# Fitting an antibody to the loops of a PemK-like protein

A surface rich in loops poses a chemical problem: backbone groups, charges and nonpolar side chains lie close together, and a binder has to repay the cost of stripping water from the polar ones. The site studied here, on a PemK-like protein from a Vulcanimicrobiota bacterium, was such a surface, with a few strand residues among its loops. The binder was an antibody Fv. All structures were predicted, and every binding outcome was computed from their interfaces rather than measured.

Target sequence: MTPGSIVVVDWRDALPESGEPSKQRPAVVVGRGDLFHGDFGYLLVVPLTGDAAMCIAEASVEVPPTRENYCSKRCYALSWNVQSVPKRRVRATEARVTAAELKAIRDQIARLVER

Starting Fv: VH: EVQLVESGGGLVRPGRSLRLSCTVSGFTLDNYYISWVRQAPGKGLEWISFIRNEEPEITKEYAASVKGRFTISRDDSKNIAYLQMNSLKTEDTAVYYCTRGPLGFIQLDDSEGMHVWGQGTTVTVSS VL: DIQMTQSPSSLSASVGDRVTITCRTSQDEFSYFAWYQQKPGKAPKLLIFDATNLHTGVPSRFSGSGSGTVFTLTISSLQPEDFAAYYCQQRNRDSSTFGQGTRLEIK

Predicted structure:
């Protein structure tokens, strides 16, 4: 799992014995590969959604479906909702966003936390 | 209401051509994986072809059993998908279903309404 | 060339039984996997999408599991309305394949 990879994250907060299906949602890996690698147990990710109402101007990136990203429909990377997740909750896929999309997401995150 | 309605089936002789239509309502074709699936009498389901919009291109693929003979297409302005069937053989005799599904494997907000099947149209190829 | 084998091809069971249907593929490949139910004279109906997700309106006695090369549909307590044919489907990047089907008959 490298920067730009699309992964599926288990966002389950419910007790394991509830019988509810896990909430598995896609996300883009955005953390630097030289920092979030090897034995470090977390990834830094940005969620993907099909819900345009979740978008914030200059804090979301449109991701159209492509052969490489395998998206089921037009979706949005929510840069404003960047978060760390334990690797144990993450399933790798073969899907990736473009280098330009990754750069756009990272630039938005950098602007959100700059001085 | 989301619907797919197949038409254009009938009886044809081997070696002839037939064009199936899939008229859709309640959605636009370019946002979905559109496919044709057939079922010969007493047999299982067989995938035939798909068409999907992947930026920047439209992708089409065919099962080996029909490649070179069948062509999938769509007319987005009419919301119709087509299956042109040339050089028909008796083994092409089947009910042909038009189906809809998600464009790709990364699922977003898509448990509802993405998978839809038509009721089918019958093609009989016999002398 | 990916091959898929669905088993069993037919099955007789009683109401209340636990029934398991399996699809095996020849290679582990990034793919989309679904299960369908088909009654005579009708189009197939989706039961399970993306291997494990229950489609809206499908009873909770149906469940899907598996990954990689082995996928399973389970009916935890068979009901009379479950008498039907069942098919798995795998979508790969450039193709799709259906299992051969399982005819489920109620004793």
């Amino acid at each position: 799992m490298t920067p730009g990879s699309i992964v599926v994250v288990d966002w389950r907060d419910a007790l394991p014995e509830s019988g509810e299906p896990s909430k598995q949602r896609p996300a883009v890996v955005v953390g630097r590969g030289d920092l979030f690698h090897g034995d470090f147990g977390y990834l830094l990710v940005v969620p993907l959604t099909g819900d345009a109402a979740m978008c914030i101007a200059e804090a979301s990136v449109e991701v159209p479906p492509t052969r490489e990203n395998y998206c089921s429909k037009r979706c949005y990377a929510l840069s404003w909702n960047v978060q760390s997740v334990p690797k144990r909750r993450v399933r790798a896929t073969e899907a990736r966003v473009t280098a330009a999309e990754l750069k756009a997401i990272r630039d938005q995150i950098a602007r959100l936390v700059e001085r | 209401e989301v619907q797919l309605v197949e038409s254009g089936g009938g009886l044809v002789r081997p070696g002839r051509s037939l064009r199936l239509s899939c008229t859709v309502s309640g959605f636009t074709l370019d946002n979905y994986y559109i496919s044709w699936v057939r079922q010969a009498p007493g047999k299982g389901l067989e995938w035939i072809s798909f068409i999907r919009n992947e930026e920047p291109e439209i992708t089409k693929e065919y099962a080996a059993s029909v490649k070179g003979r069948f062509t999938i297409s769509r007319d987005d302005s009419k919301n119709i998908a087509y299956l042109q069937m040339n050089s028909l053989k008796t083994e092409d005799t089947a009910v042909y279903y038009c189906t809809r599904g998600p464009l790709g494997f990364i699922q977003l907000d898509d448990s509802e309404g993405m998978h839809v099947w038509g009721q089918g149209t019958t093609v009989t190829v016999s002398s | 060339d990916i091959q898929m084998t669905q088993s069993p091809s037919s099955l007789s069971a009683s109401v209340g039984d636990r029934v398991t249907i399996t699809c095996r593929t020849s290679q582990d490949e990034f793919s989309y996997f679904a299960w369908y139910q088909q009654k005579p004279g009708k189009a197939p109906k989706l039961l399970i999408f993306d291997a494990t997700n229950l489609h809206t309106g499908v009873p909770s006695r149906f469940s899907g599991s598996g990954s990689g090369t082995v996928f399973t549909l389970t009916i935890s307590s068979l009901q009379p309305e479950d008498f039907a044919a069942y098919y798995c489907q795998q979508r790969n990047r450039d193709s799709s394949t259906f299992g051969q089907g399982t005819r489920l008959e109620i004793k």

H: and L: mark the antibody's heavy and light chains, each numbered sequentially, and residues without a prefix belong to the target. Each round tested a substitution in the best design so far, called the reference.

## Round 1: H:L108V

H:L108, in CDR-H3, packed against L48, T49, K73 and C75. With H:L108V in place, the binder was predicted to outperform the starting design, and it became the reference.

Valine gave up L48, kept the other partners and added G50 and C71. Its backbone formed hydrogen bonds with G50 and S72, while H:E54 gained a salt bridge to R67. The shorter side chain probably let the main chain settle closer to the target.

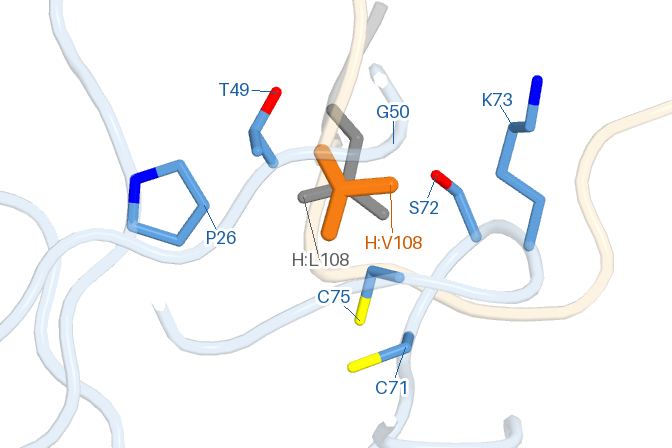
H:L108V near target T49, G50, S72, K73 and C75, with the old side chain gray, the new one orange and target residues blue. Each close-up shows one of several predicted models, with close polar atoms joined by dashes; only those that persist from model to model count as bonds in the text.

## Round 2: H:P102G

H:P102 rested against S72 in the target's central loop. The predicted effect of H:P102G on binding was strongly unfavorable.

Glycine made no steady contact. H:E54 lost its salt bridge to R67 and H:L103 left P65, losses that new packing on T66 and C71 apparently could not offset. Proline restricts the backbone whereas glycine frees it, so the ring may have held CDR-H3 in shape.

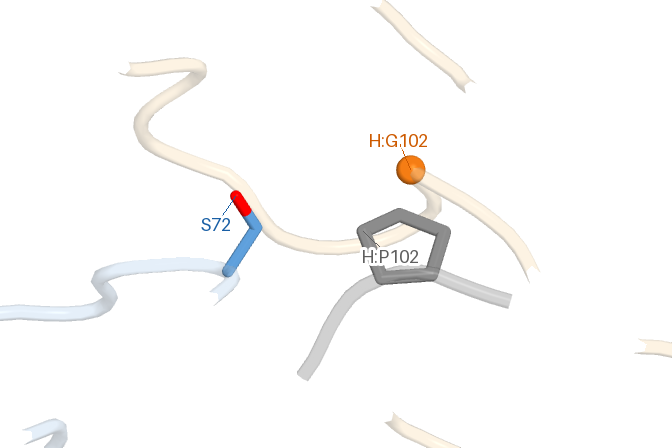
H:P102G beside target S72.

## Round 3: H:I106N

H:I106 packed among I6, P26, Y70, T93 and A95, with backbone hydrogen bonds to Y70 and S72. The modelled interaction of the H:I106N variant was far weaker than that of the reference.

No reliable binding pose emerged. Asparagine is close to isoleucine in size, but its amide needs hydrogen-bond partners, which this largely nonpolar pocket was probably unable to supply.

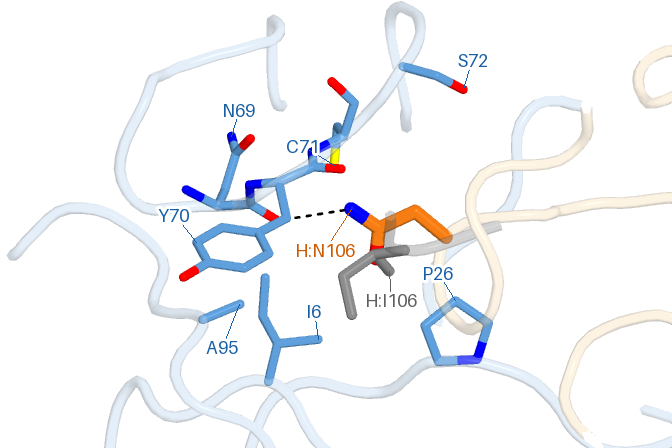
H:I106N among target I6, P26, Y70, S72 and A95.

## Round 4: H:D109T

H:D109, further along CDR-H3, lay against K73 and formed a salt bridge with it. H:D109T gave a much worse predicted binder.

The variant could not be placed on the target with confidence. Threonine can form hydrogen bonds but carries no charge, so the lost pairing with lysine was a likely cause.

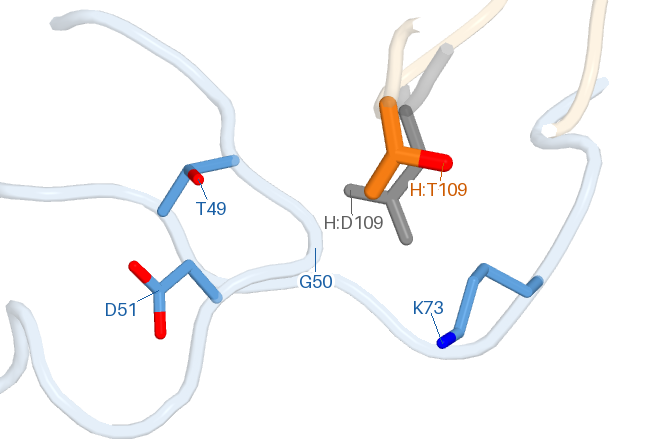
H:D109T near target T49, G50, D51 and K73.

## Round 5: H:D109L

The same aspartate, still paired with K73 in the reference, was changed to leucine. With H:D109L, the binder was predicted to fall far behind the reference.

Again the pose was uncertain. Leucine resembles aspartate in its branching and might have packed along the lysine's hydrocarbon stem, but similar shape did not seem to replace the charge.

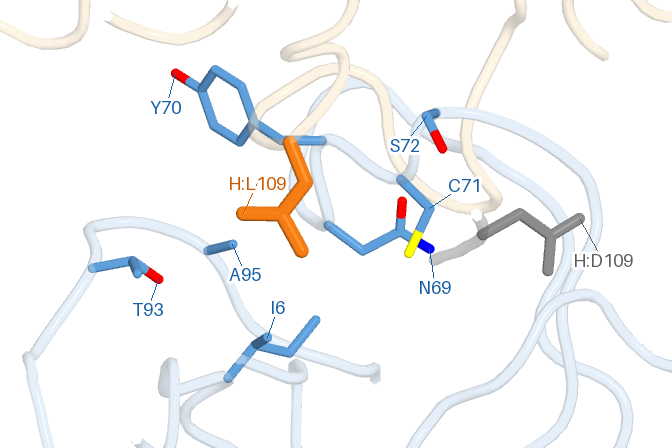
H:D109L laid onto the reference pose, with target I6, Y70, S72, T93 and A95.

## Round 6: H:D109S

Serine was next to replace the aspartate that paired with K73. The computed effect of H:D109S was unfavorable, though less severe than that of threonine or leucine.

Serine only grazed S72 and K73, and H:V108 lost its packing on C71. All the replacements here removed the charge and lowered predicted binding, which pointed to the salt bridge. The small serine may have been easier to accommodate than a branched side chain.

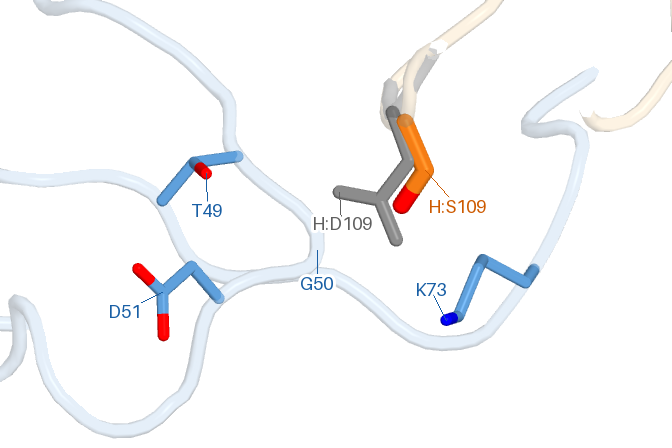
H:D109S with target T49, G50, D51 and K73.

## Round 7: H:D110E

The neighboring H:D110 formed a salt bridge with K23. The H:D110E variant kept about the same predicted strength, and the reference was retained.

Glutamate, longer by a methylene group, packed against R25 and no longer paired with K23. Either that particular bridge contributed little, or keeping an acid near basic residues made up for it.

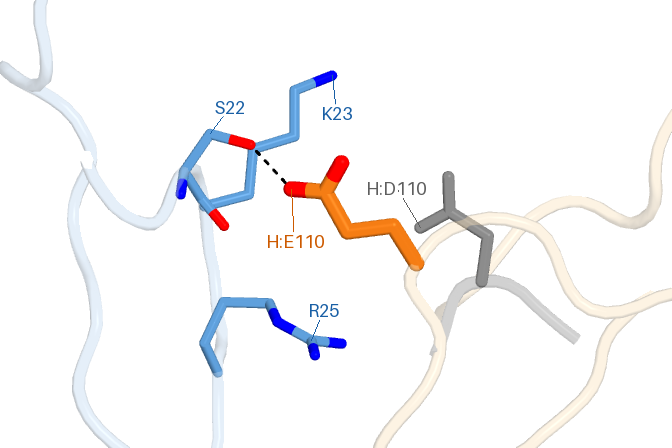
H:D110E beside target S22, K23 and R25.

## Round 8: H:L103F

H:L103, in CDR-H3, packed on P65 and shared a backbone hydrogen bond with S72. H:L103F produced a far poorer binder in the prediction.

Phenylalanine kept both interactions and also packed on S72, so the contacts did not explain the drop. A larger, rigid ring might have strained the fit, but that remained conjecture.

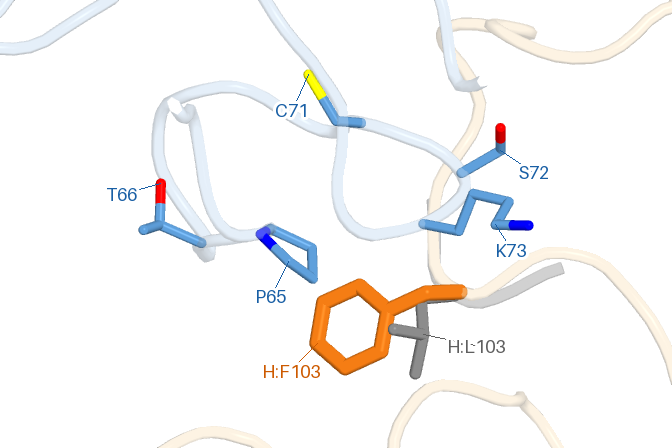
H:L103F near target P65, T66, C71, S72 and K73.

## Round 9: H:G104W

H:G104 was hydrogen-bonded to C71, backbone to backbone. Carrying H:G104W, the binder was predicted to underperform the reference by a wide margin.

The prediction yielded no trustworthy complex. Glycine permits close approach and backbone angles that other residues disfavor, and the bulky tryptophan could have interfered with either.

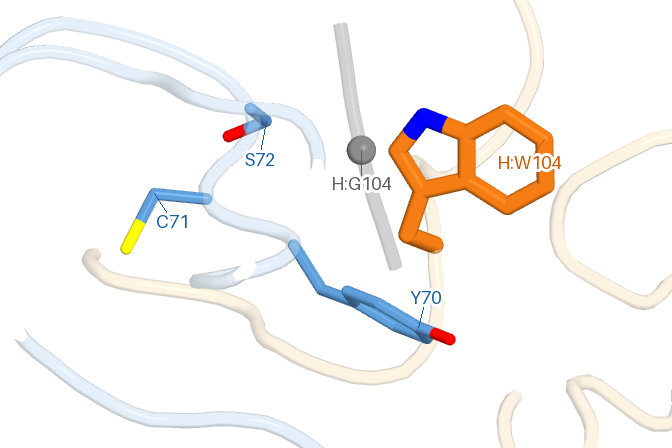
H:G104W beside target Y70, C71 and S72.

## Round 10: L:D94Y

In CDR-L3, L:D94 formed a salt bridge with the loop residue R67. The effect of L:D94Y on modelled binding was very unfavorable.

Tyrosine found no lasting partner on the target. H:E57 took up a salt bridge to R67 and H:I106 gained packing on C71, without rescuing the result. The position of the acid therefore seemed to matter, beyond simply having one near the arginine.

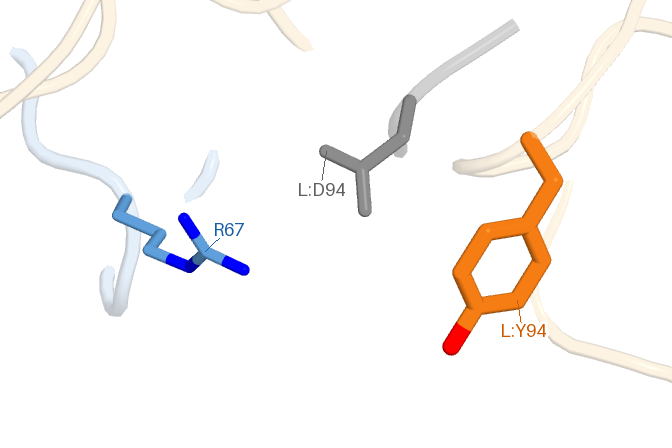
L:D94Y beside target R67.

## Round 11: H:E55I

H:E55, in CDR-H2, packed against P64. The interaction of the H:E55I variant was predicted to be about as strong as before, and the substitution was not carried forward.

Isoleucine packed on both P64 and T66, while H:D109 lost its packing against K73. Glutamate's hydrocarbon portion and isoleucine could plausibly cover the proline equally well, so charge appeared dispensable here.

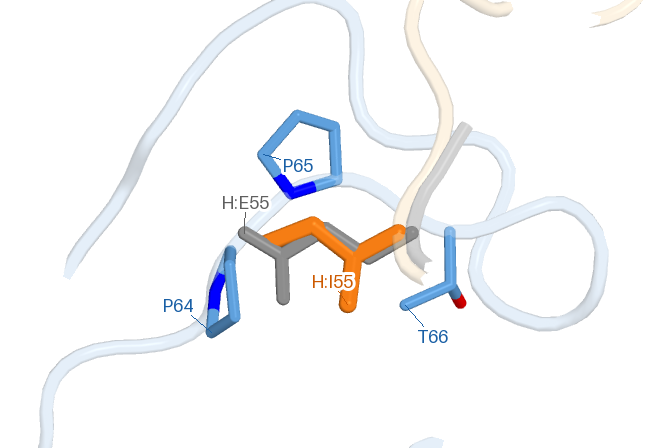
H:E55I next to target P64, P65 and T66.

## Round 12: H:V108E

H:V108 packed on T49, G50, C71, K73 and C75, and its backbone bonded to G50 and S72. H:V108E gave a binder with much weaker predicted binding.

No dependable pose was found, although K73 might have seemed a natural partner for an acid. Leucine and valine had both fitted here, suggesting that this position was too enclosed for a carboxylate to shed its water cheaply.

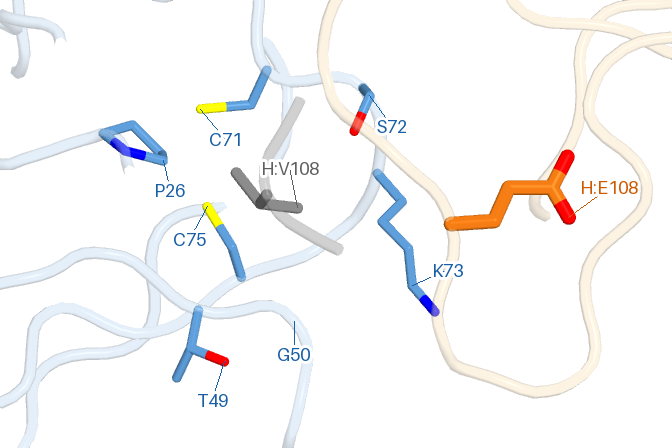
H:V108E laid onto the reference pose, among target T49, G50, C71, K73 and C75.

## Round 13: L:R93W

L:R93, in CDR-L3, packed on R67 and Y70 and hydrogen-bonded to the R67 backbone, at the price of bringing positive charges together. With L:R93W, the binder roughly matched the reference in predicted binding, so arginine stayed.

Tryptophan packed on T66, R67 and Y70 and removed that repulsion. However, the hydrogen bond disappeared, H:E54 lost its packing and salt bridge with R67, and H:D109 lost its packing on K73. Gains and losses probably cancelled.

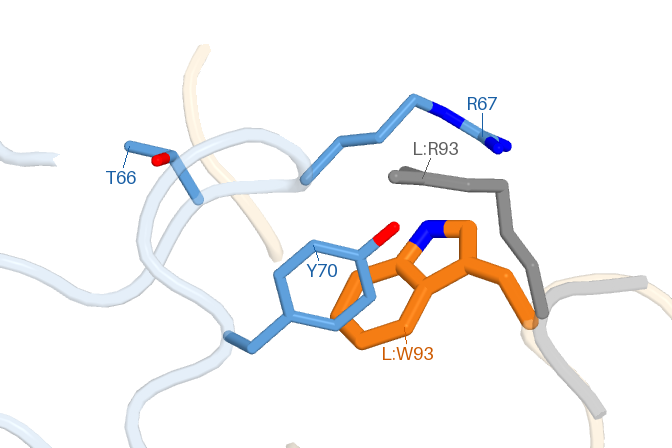
L:R93W with target T66, R67 and Y70.

## Round 14: H:Q107L

H:Q107, in CDR-H3, only brushed P26 and S72. The predicted effect of H:Q107L was favorable, and this variant became the reference.

Leucine touched the same residues just as lightly, so direct contacts did not account for the gain. Lying between H:I106 and H:V108, it may have steadied the loop or been cheaper to remove from water.

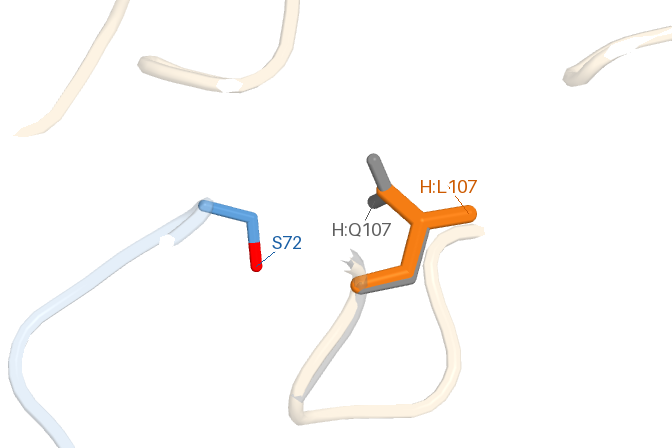
H:Q107L near target S72.

## Round 15: H:I106D

In the new reference, H:I106 still occupied the pocket formed by I6, P26, Y70, T93 and A95. The H:I106D variant lost a great deal of predicted binding strength.

As with asparagine, the binder's placement was unresolved. A neutral amide and a charged acid had now given the same result, supporting the inference that the pocket needed a hydrophobic side chain.

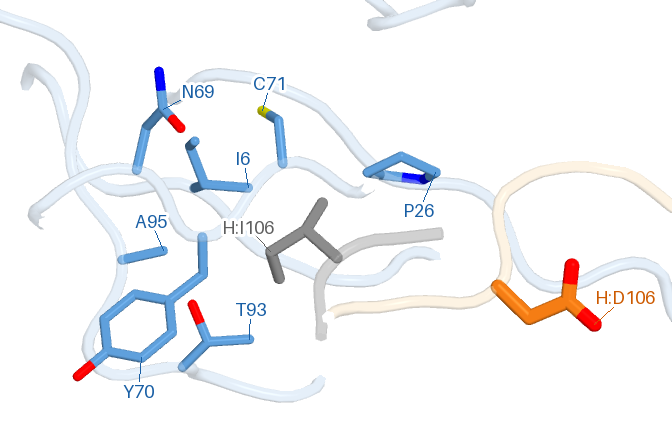
H:I106D laid onto the reference pose, among target I6, P26, Y70, T93 and A95.

## Round 16: L:F30Q

L:F30, in CDR-L1, packed across Y70, T93 and E94. L:F30Q was predicted to make a far worse binder.

Glutamine kept only the contact with E94. The flexible, polar side chain probably could not replace a flat ring covering Y70 and T93, which also bordered the H:I106 pocket.

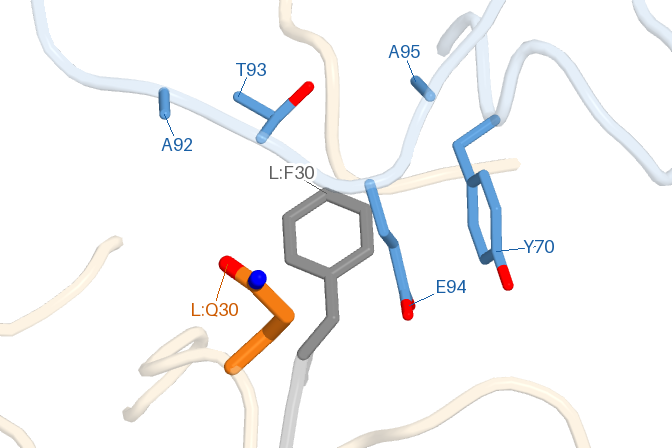
L:F30Q near target Y70, A92, T93, E94 and A95.

## What the target asked of a binder

The best design was H:L108V/H:Q107L. It was predicted to bind better than the starting Fv, with a confidently modelled interface.

Final Fv: VH: EVQLVESGGGLVRPGRSLRLSCTVSGFTLDNYYISWVRQAPGKGLEWISFIRNEEPEITKEYAASVKGRFTISRDDSKNIAYLQMNSLKTEDTAVYYCTRGPLGFILVDDSEGMHVWGQGTTVTVSS VL: DIQMTQSPSSLSASVGDRVTITCRTSQDEFSYFAWYQQKPGKAPKLLIFDATNLHTGVPSRFSGSGSGTVFTLTISSLQPEDFAAYYCQQRNRDSSTFGQGTRLEIK

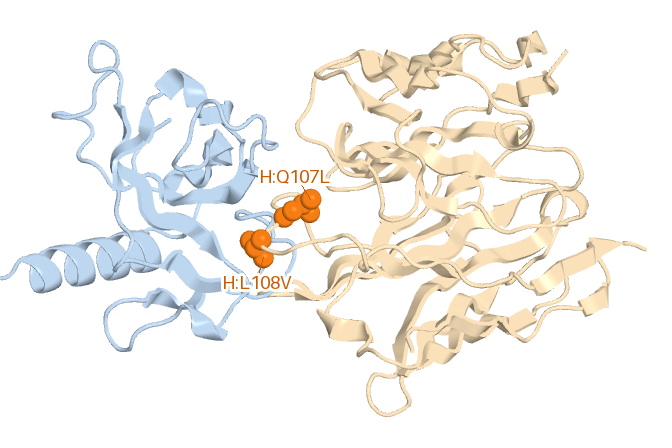
The final complex, with the target pale blue, the binder pale orange and the side chains changed from the start shown as orange spheres.

The predictions favored a CDR-H3 whose backbone, from H:L103 to H:I106, hydrogen-bonded along target Y70 to S72. That arrangement fared best with proline at H:102, leucine at H:103 and glycine at H:104. Side-chain packing called for isoleucine at H:106 in the pocket by I6 and P26, compact valine at H:108 by T49 and C75, and phenylalanine at L:30 over Y70 and T93. Leucine was preferred to glutamine at H:107, for reasons left unclear.

The predictions also favored acids at H:109 and L:94, facing K73 and R67, while H:55, H:110 and L:93 each tolerated the alternative tried. They argued against removing those key acids, putting polar or charged groups at the hydrophobic anchors, loosening the loop at H:102, or adding aromatic bulk at H:103 and H:104.